The target is a septal ring lytic transglycosylase RlpA family protein from Chitinophagaceae.

Target sequence: MLGVSCKPRQHTAPSMPDIGSLGNEVGHAIIIPAILHGLTTASGEKYDSTRYTGAHKSLPFGTKVLVTHTLNGKTVTVKIIDRGLVGSGQVIALSKAAAMKLDTNKIISMPVRVRYQE

Starting binder: QTLKEMAEAMVKFYRPVLEEIRRRIREAGSDEERELYENMYTKVSEALVYAAQVYALLQELEELEAQ

Modelled complex:
């Protein structure tokens, strides 16, 4: 049995402040179309396509999440009000208004990073 | 227009289904029953969002064809 020595990872400067206790997820955001306006969400709040809200699989309702579009750097902060709108590879669903703040040319999805304090 | 109308009908059909699932989650008599309805909520809300996205794409197509 031969052991193989692994080099320690080279330290690089953190590119994201506030990583300590913050949650951090990378993937795609699914866009919730405006035709769904008025749907009662899992939190009991109604979906308002003009507000900055989102759905997440497990974050408590009311949690504020910073969403960054990974290709253009734009950001929006959304309140989690719903469940059950994200599948494999998707990390958040965004209201239409939040999605448009990040990228006005998208209808289906966009690449994002989500940050939140647990 | 027929395809767009069909997509809109799918959205309208699934809305009350999702509302009923929400009610059944609230009224579940056991954790096992609640978990089943929560899984249904996830699947139905995904289907609803995808149907709504098809509708949004058809609106975009109509706008392009009108140019």

All structures and effects on binding described here were predicted by computer, and none was measured in a laboratory.

The first mutant carried Y41L, in the binder's second helix. The tyrosine had rested against the target's A42 and R83, making hydrogen bonds to D82 and the backbone of A42. The substitution was predicted to be damaging, and the starting design was kept. Leucine found no lasting contact, and the binder's E19 and R22 also lost interactions with the target's T40 and T41. Being shorter and lacking a hydroxyl group, leucine probably could not replace either the ring's reach or its hydrogen bonding.

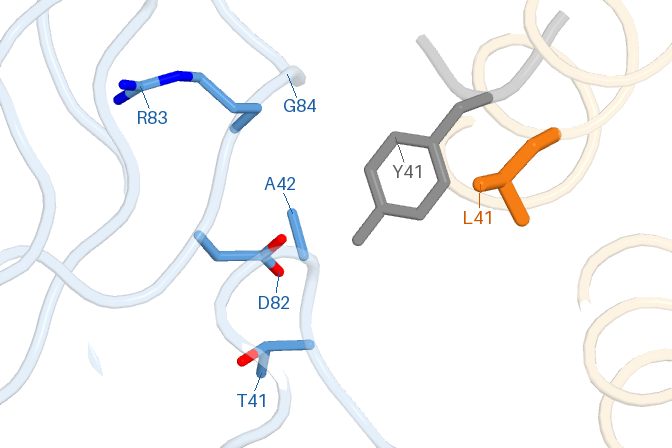
Y41L beside target residues A42, D82 and R83, with the old side chain in gray, the new one in orange and the target's residues in blue. These views use one predicted model apiece and draw its polar contacts as dashes; the text goes by what most predictions agree on, which may be fewer bonds.

Next came R22L, in the first helix, where arginine had lain against the target's T40 and T41 and hydrogen-bonded to the T41 backbone. This mutant was a better predicted binder and became the best design so far. Leucine gave up the hydrogen bond and settled against the target's T40 and A42, while the binder's E19 also came to rest on T40. The methyl groups of threonine and alanine offer a small nonpolar patch, which a compact hydrophobic side chain may cover more cheaply than a long, flexible, charged one.

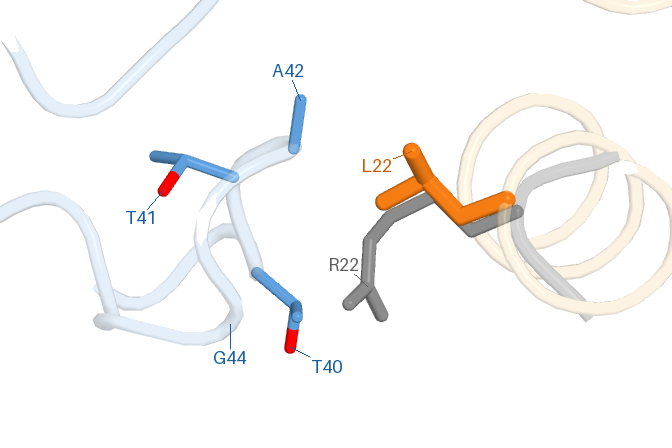
R22L with target residues T40, T41 and A42.

Building on R22L, the third mutant combined M10A, A28T and A52G. The binder's M10, in the first helix, and A28, in a loop, had no regular contact with the target, whereas A52, in the second helix, sat against the target's P33 and L36. The set was predicted to be tolerated, without a gain, and was not carried forward. Positions 10 and 28 stayed out of the interface, and glycine only grazed the target's P33 and I35. New contacts from the binder's T42, S45 and V49 may have made up for the missing methyl group.

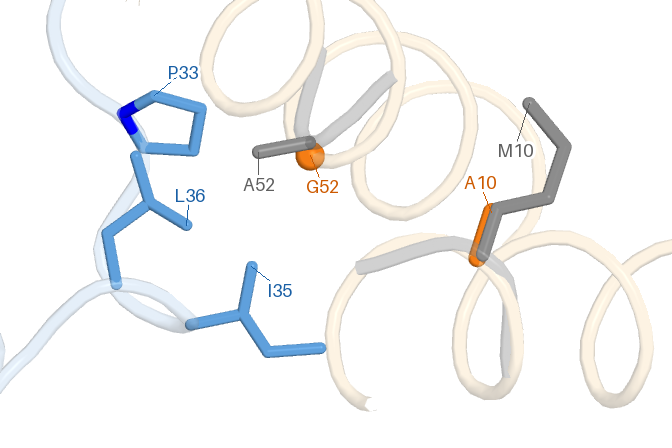
A52G and M10A, shown with target residues P33, I35 and L36.

Another triple mutant brought together L18V, E19T and A52V. In the first helix, L18 had touched the target's L39 and E19 its T40, while A52 met its P33 and L36. The result was a far poorer predicted binder, and it was dropped. The binder shifted on the target, leaving V18 and T19 with only faint contacts and V52 against the target's I30 and P33. The binder's L22 lost its patch, and Y41 its hydrogen bond to the target's A42. Shorter side chains at 18 and 19 may have loosened one end of the interface while a bulkier one at 52 displaced the other, but the blame cannot be divided among them.

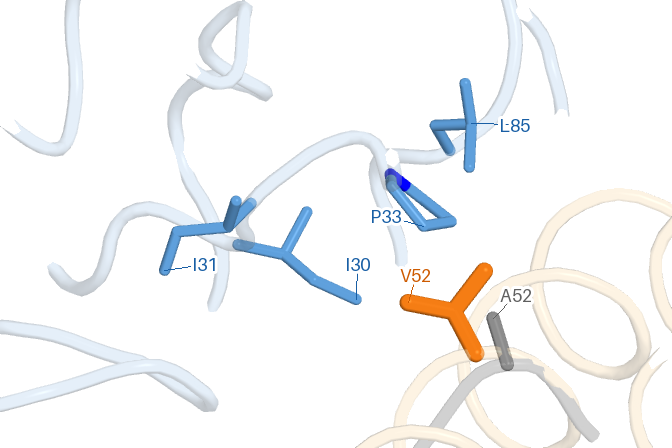
A52V near target residues I30 and P33, with the old binder laid onto the new pose.

E46M replaced a second-helix glutamate that lay against the target's V86. Predicted binding was essentially unchanged, so the R22L design remained the best so far. Methionine leaned on the target's L85 instead, and the binder's T42 picked up a contact with G84 as its E19 lost one with T40. This looks like an even trade, and it suggests that the negative charge at 46 contributed little.

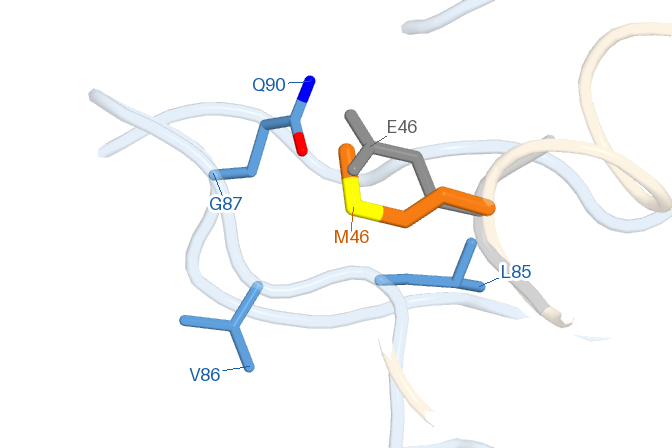
E46M next to target residues L85 and V86.

One helical turn along, V49M changed a valine that only skimmed the target's I30, I31, P33 and L36. It was predicted to be tolerated but no better, and was set aside. Methionine reached the target's I30, I32, P33 and L85, and the binder's S45 gained a hydrogen bond to the L85 backbone. However, the binder's Q53 lost its hydrogen bonds to the backbone of the target's I31 and I108. Fuller hydrophobic packing seems to have been offset by disturbing a neighbour.

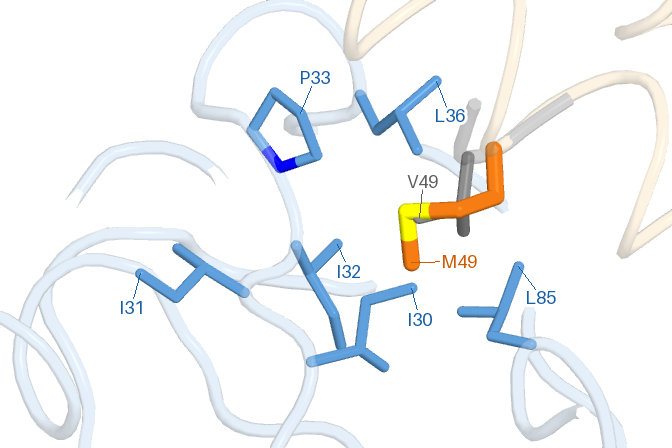
V49M among target residues I30, I32, P33 and L85.

The following mutant was T42F, at a second-helix threonine that lightly brushed the target's G84 and L85. It was neither a better nor a poorer predicted binder and was not kept. The phenylalanine ring lay against the target's R83 and G84. There was evidently room for a large side chain, but this stretch of loop may offer too shallow a surface to reward one.

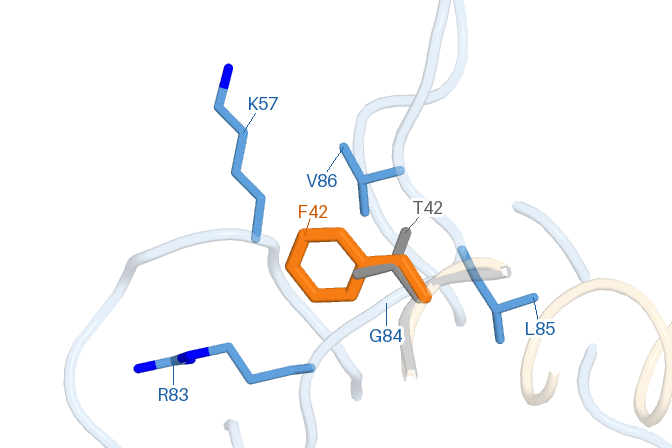
T42F alongside target residues R83, G84 and L85.

Back in the first helix, R15I removed an arginine that, in the best design so far, rested on the target's L39. The substitution was predicted to be neutral, and arginine stayed. Isoleucine touched both L36 and L39 of the target. Its branched hydrocarbon side chain plausibly stood in for the nonpolar stem of arginine, which can lie against leucine in much the same way.

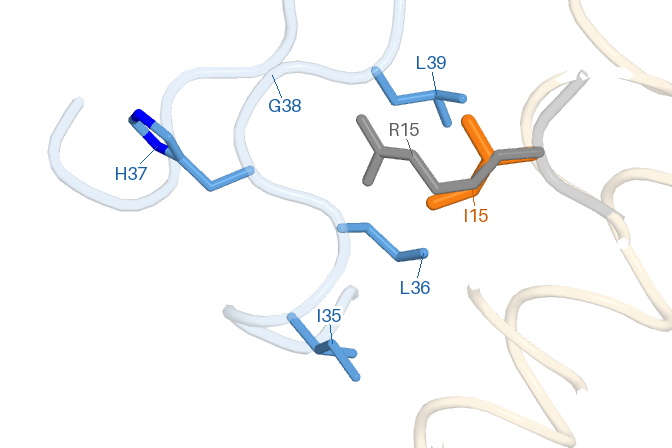
R15I near target residues L36 and L39.

T42V returned to the binder threonine at the edge of the target's G84 and L85. This too was predicted to be tolerated, with no reason to adopt it. Valine, which has threonine's shape with a methyl group in place of the hydroxyl, made contact with G84. Together with the phenylalanine result, this suggested that extra hydrophobicity bought little here.

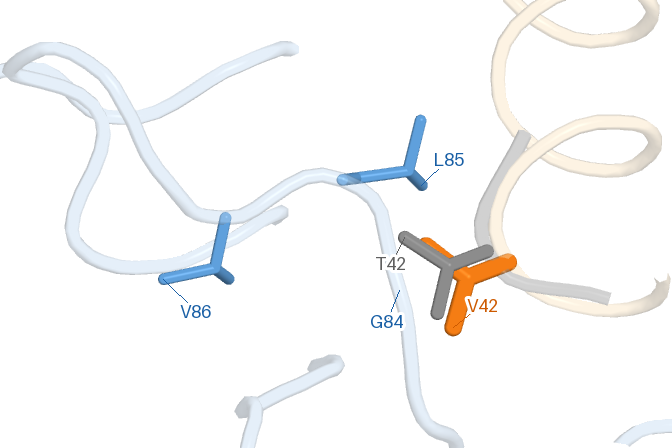
T42V with target residues G84 and L85.

Y41L was then made in the design carrying R22L, where the tyrosine still touched the target's A42 and R83 and hydrogen-bonded to D82 and the A42 backbone. This time it was predicted to be severely damaging, and it was again discarded. Leucine managed only a glancing contact with R83. A loss in both backgrounds points to the tyrosine as an anchor, although these mutants could not separate the value of its ring from that of its hydroxyl.

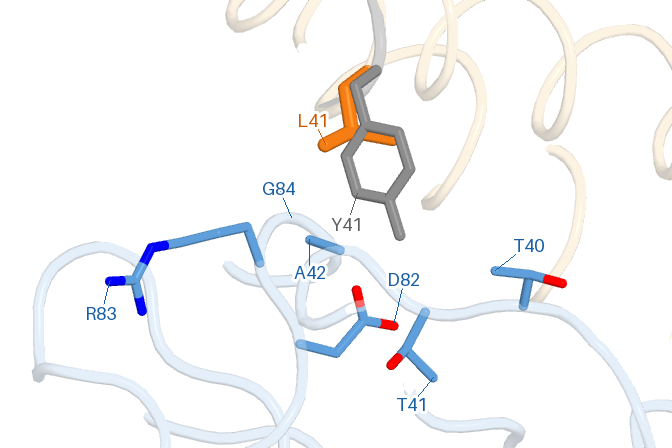
Y41L in the R22L design, near target residues A42, D82 and R83.

Q1M altered the binder's first residue, which made no sustained contact with the target. The mutant was an equally good predicted binder and was left behind. Methionine also stayed clear of the target, as might be expected of a loose chain end. The binder's S45 gained a contact with the target's L85, with no obvious link to the substitution.

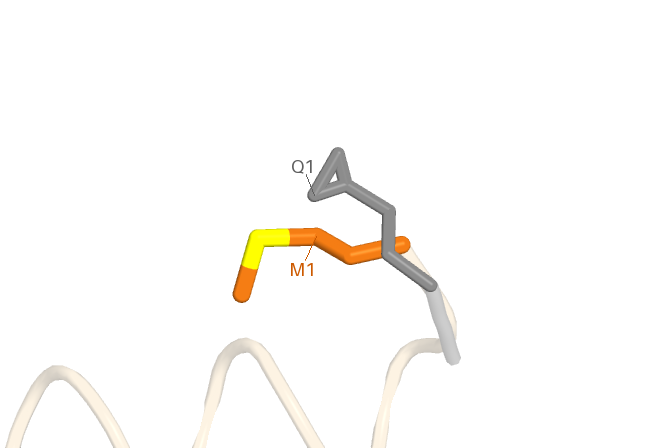
Q1M, with no target residue close enough to be drawn.

In the second helix, Q53L replaced a glutamine that touched the target's P33 and I108 and hydrogen-bonded to the backbone of I31 and I108. The change was predicted to be tolerated and did not displace the best design so far. Leucine nestled against the target's I30, P33 and I108, while the binder's E19 lost its contact with T40. This site presents backbone polar groups among hydrophobic side chains, so nonpolar packing could apparently substitute for the hydrogen bonds.

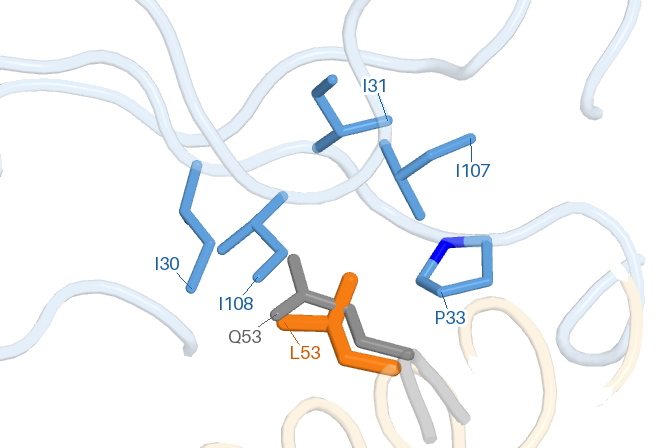
Q53L among target residues I30, I31, P33 and I108.

L18R, E46V and Q53M were next made together. The binder's L18 had touched the target's L39, its E46 had touched V86, and its Q53 had both hydrogen bonds and packing in the site around I31, P33 and I108. Overall the combination was predicted to be neutral, and it was not retained. R18 kept the L39 contact and added a hydrogen bond to the target's T40 backbone and a salt bridge to its D82. V46 made only light contact, and M53 lay against the target's P33 and I108 without hydrogen bonds. Gains at 18 may have been cancelled by losses elsewhere.

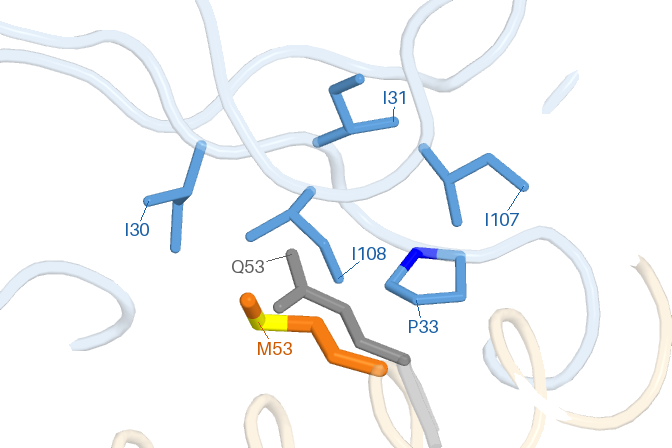
Q53M with target residues I31, P33 and I108.

A related mutant paired L18R and E46V with T42D, leaving Q53 in place. As before, L18 had met the target's L39 and E46 its V86, while T42 had been at the fringe of G84 and L85. This combination was predicted to be advantageous, and all three substitutions passed into the new best design so far. R18 again lay along the target's L39, bonded to the T40 backbone and paired with D82. D42 and V46 hardly engaged the target, but the binder's R15 gained a hydrogen bond to the target's G38 backbone and its S45 a contact with G84.

Arginine looks well suited to position 18, with a stem to cover a leucine and a positive tip to reach an aspartate. Yet it made the same contacts in the previous mutant without a net gain. Keeping Q53, adding D42 or both may have made the difference, and no single substitution can take the credit.

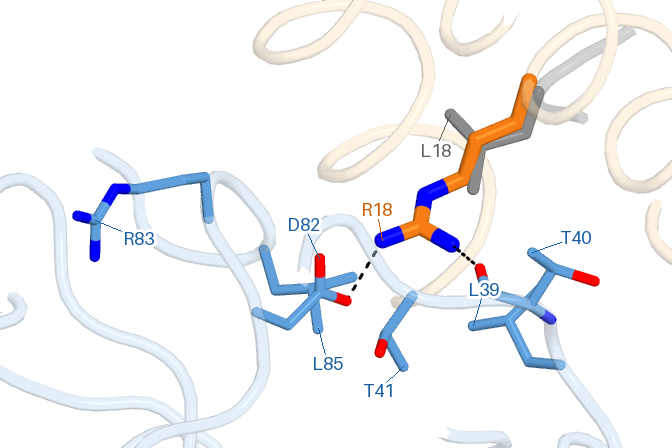
L18R with target residues L39, T40 and D82.

That design then received V11L, A52V and L57M. V11, in the first helix, had just reached the target's I35 and L36. In the second helix, A52 sat against the target's P33 and L36, and L57 against its I107 and I108. The mutant was a much poorer predicted binder and was rejected. L11 made firmer contact with I35 and L36, but V52 kept only P33 and M57 only I108. The binder's R15 lost its hydrogen bond to the target's H37 backbone, and its E19 let go of T40. Extra bulk may have pried the helices away from the target. A52V was a suspect, having now appeared in two large predicted losses, but it was never tested alone.

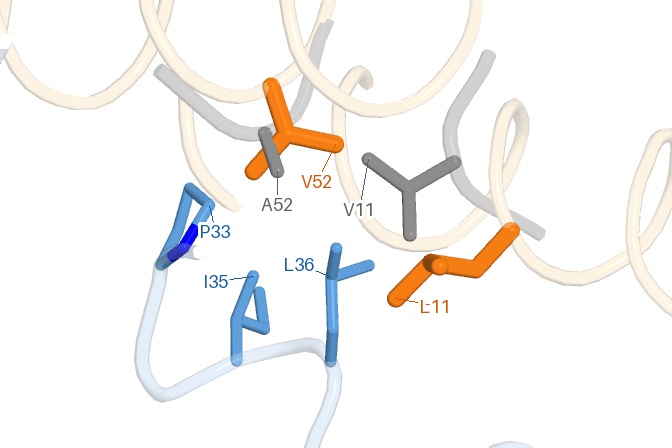
A52V and V11L near target residues P33, I35 and L36.

L57I changed the binder leucine lying against the target's I107 and I108. It was predicted to be tolerated, with no improvement, so leucine stayed. Isoleucine touched the same residues, suggesting that this hydrophobic patch accepts either shape.

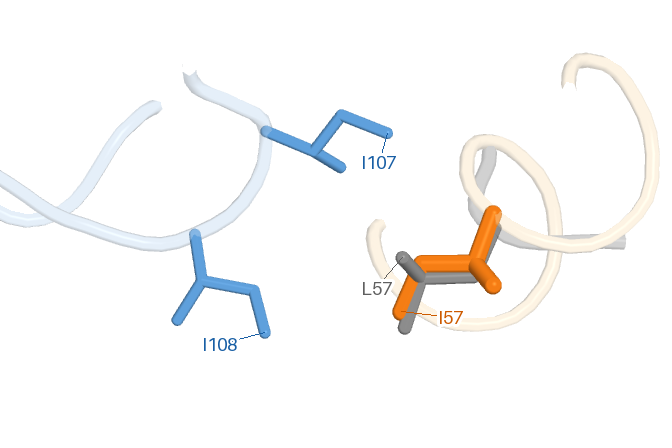
L57I beside target residues I107 and I108.

The best design overall carried L18R, R22L, T42D and E46V. It was a far better predicted binder than the starting design, and its interface was modelled with confidence.

Final binder: QTLKEMAEAMVKFYRPVREEILRRIREAGSDEERELYENMYDKVSVALVYAAQVYALLQELEELEAQ

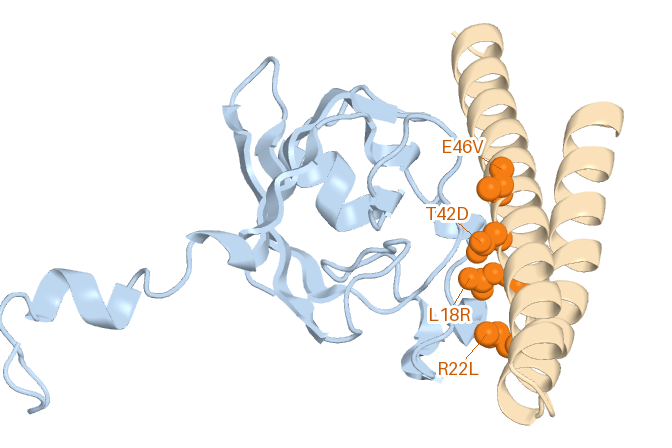
The whole final complex, with the target in pale blue, the binder in pale orange and the side chains that differ from the start as orange spheres.

Against this target, the predictions favor a binder with tyrosine at 41, reaching the target's A42, D82 and R83, and leucine at 22, covering its T40 and A42. Nearby, they support arginine at 18, spanning the target's L39, T40 and D82, though its benefit appeared only in combination. The binder's R15 and E19 add hydrogen bonds along the target's stretch from I35 to T40, and isoleucine could also serve at 15.

Along the second helix, the modelled interface is largely hydrophobic. The binder's L48, V49, A52 and Y55 cover the target's I30, P33, I35, L36, L39 and L85, although 48 and 55 were never varied. Position 53 accepts either a glutamine that bonds to backbone or a leucine that packs, and 57 takes leucine or isoleucine against the target's I107 and I108. Positions 42 and 46 are permissive, and simply making them more hydrophobic brought no predicted gain. Above all, the predictions argue against trading Y41 for leucine. More tentatively, they argue against enlarging A52 or shortening the side chains at 18 and 19.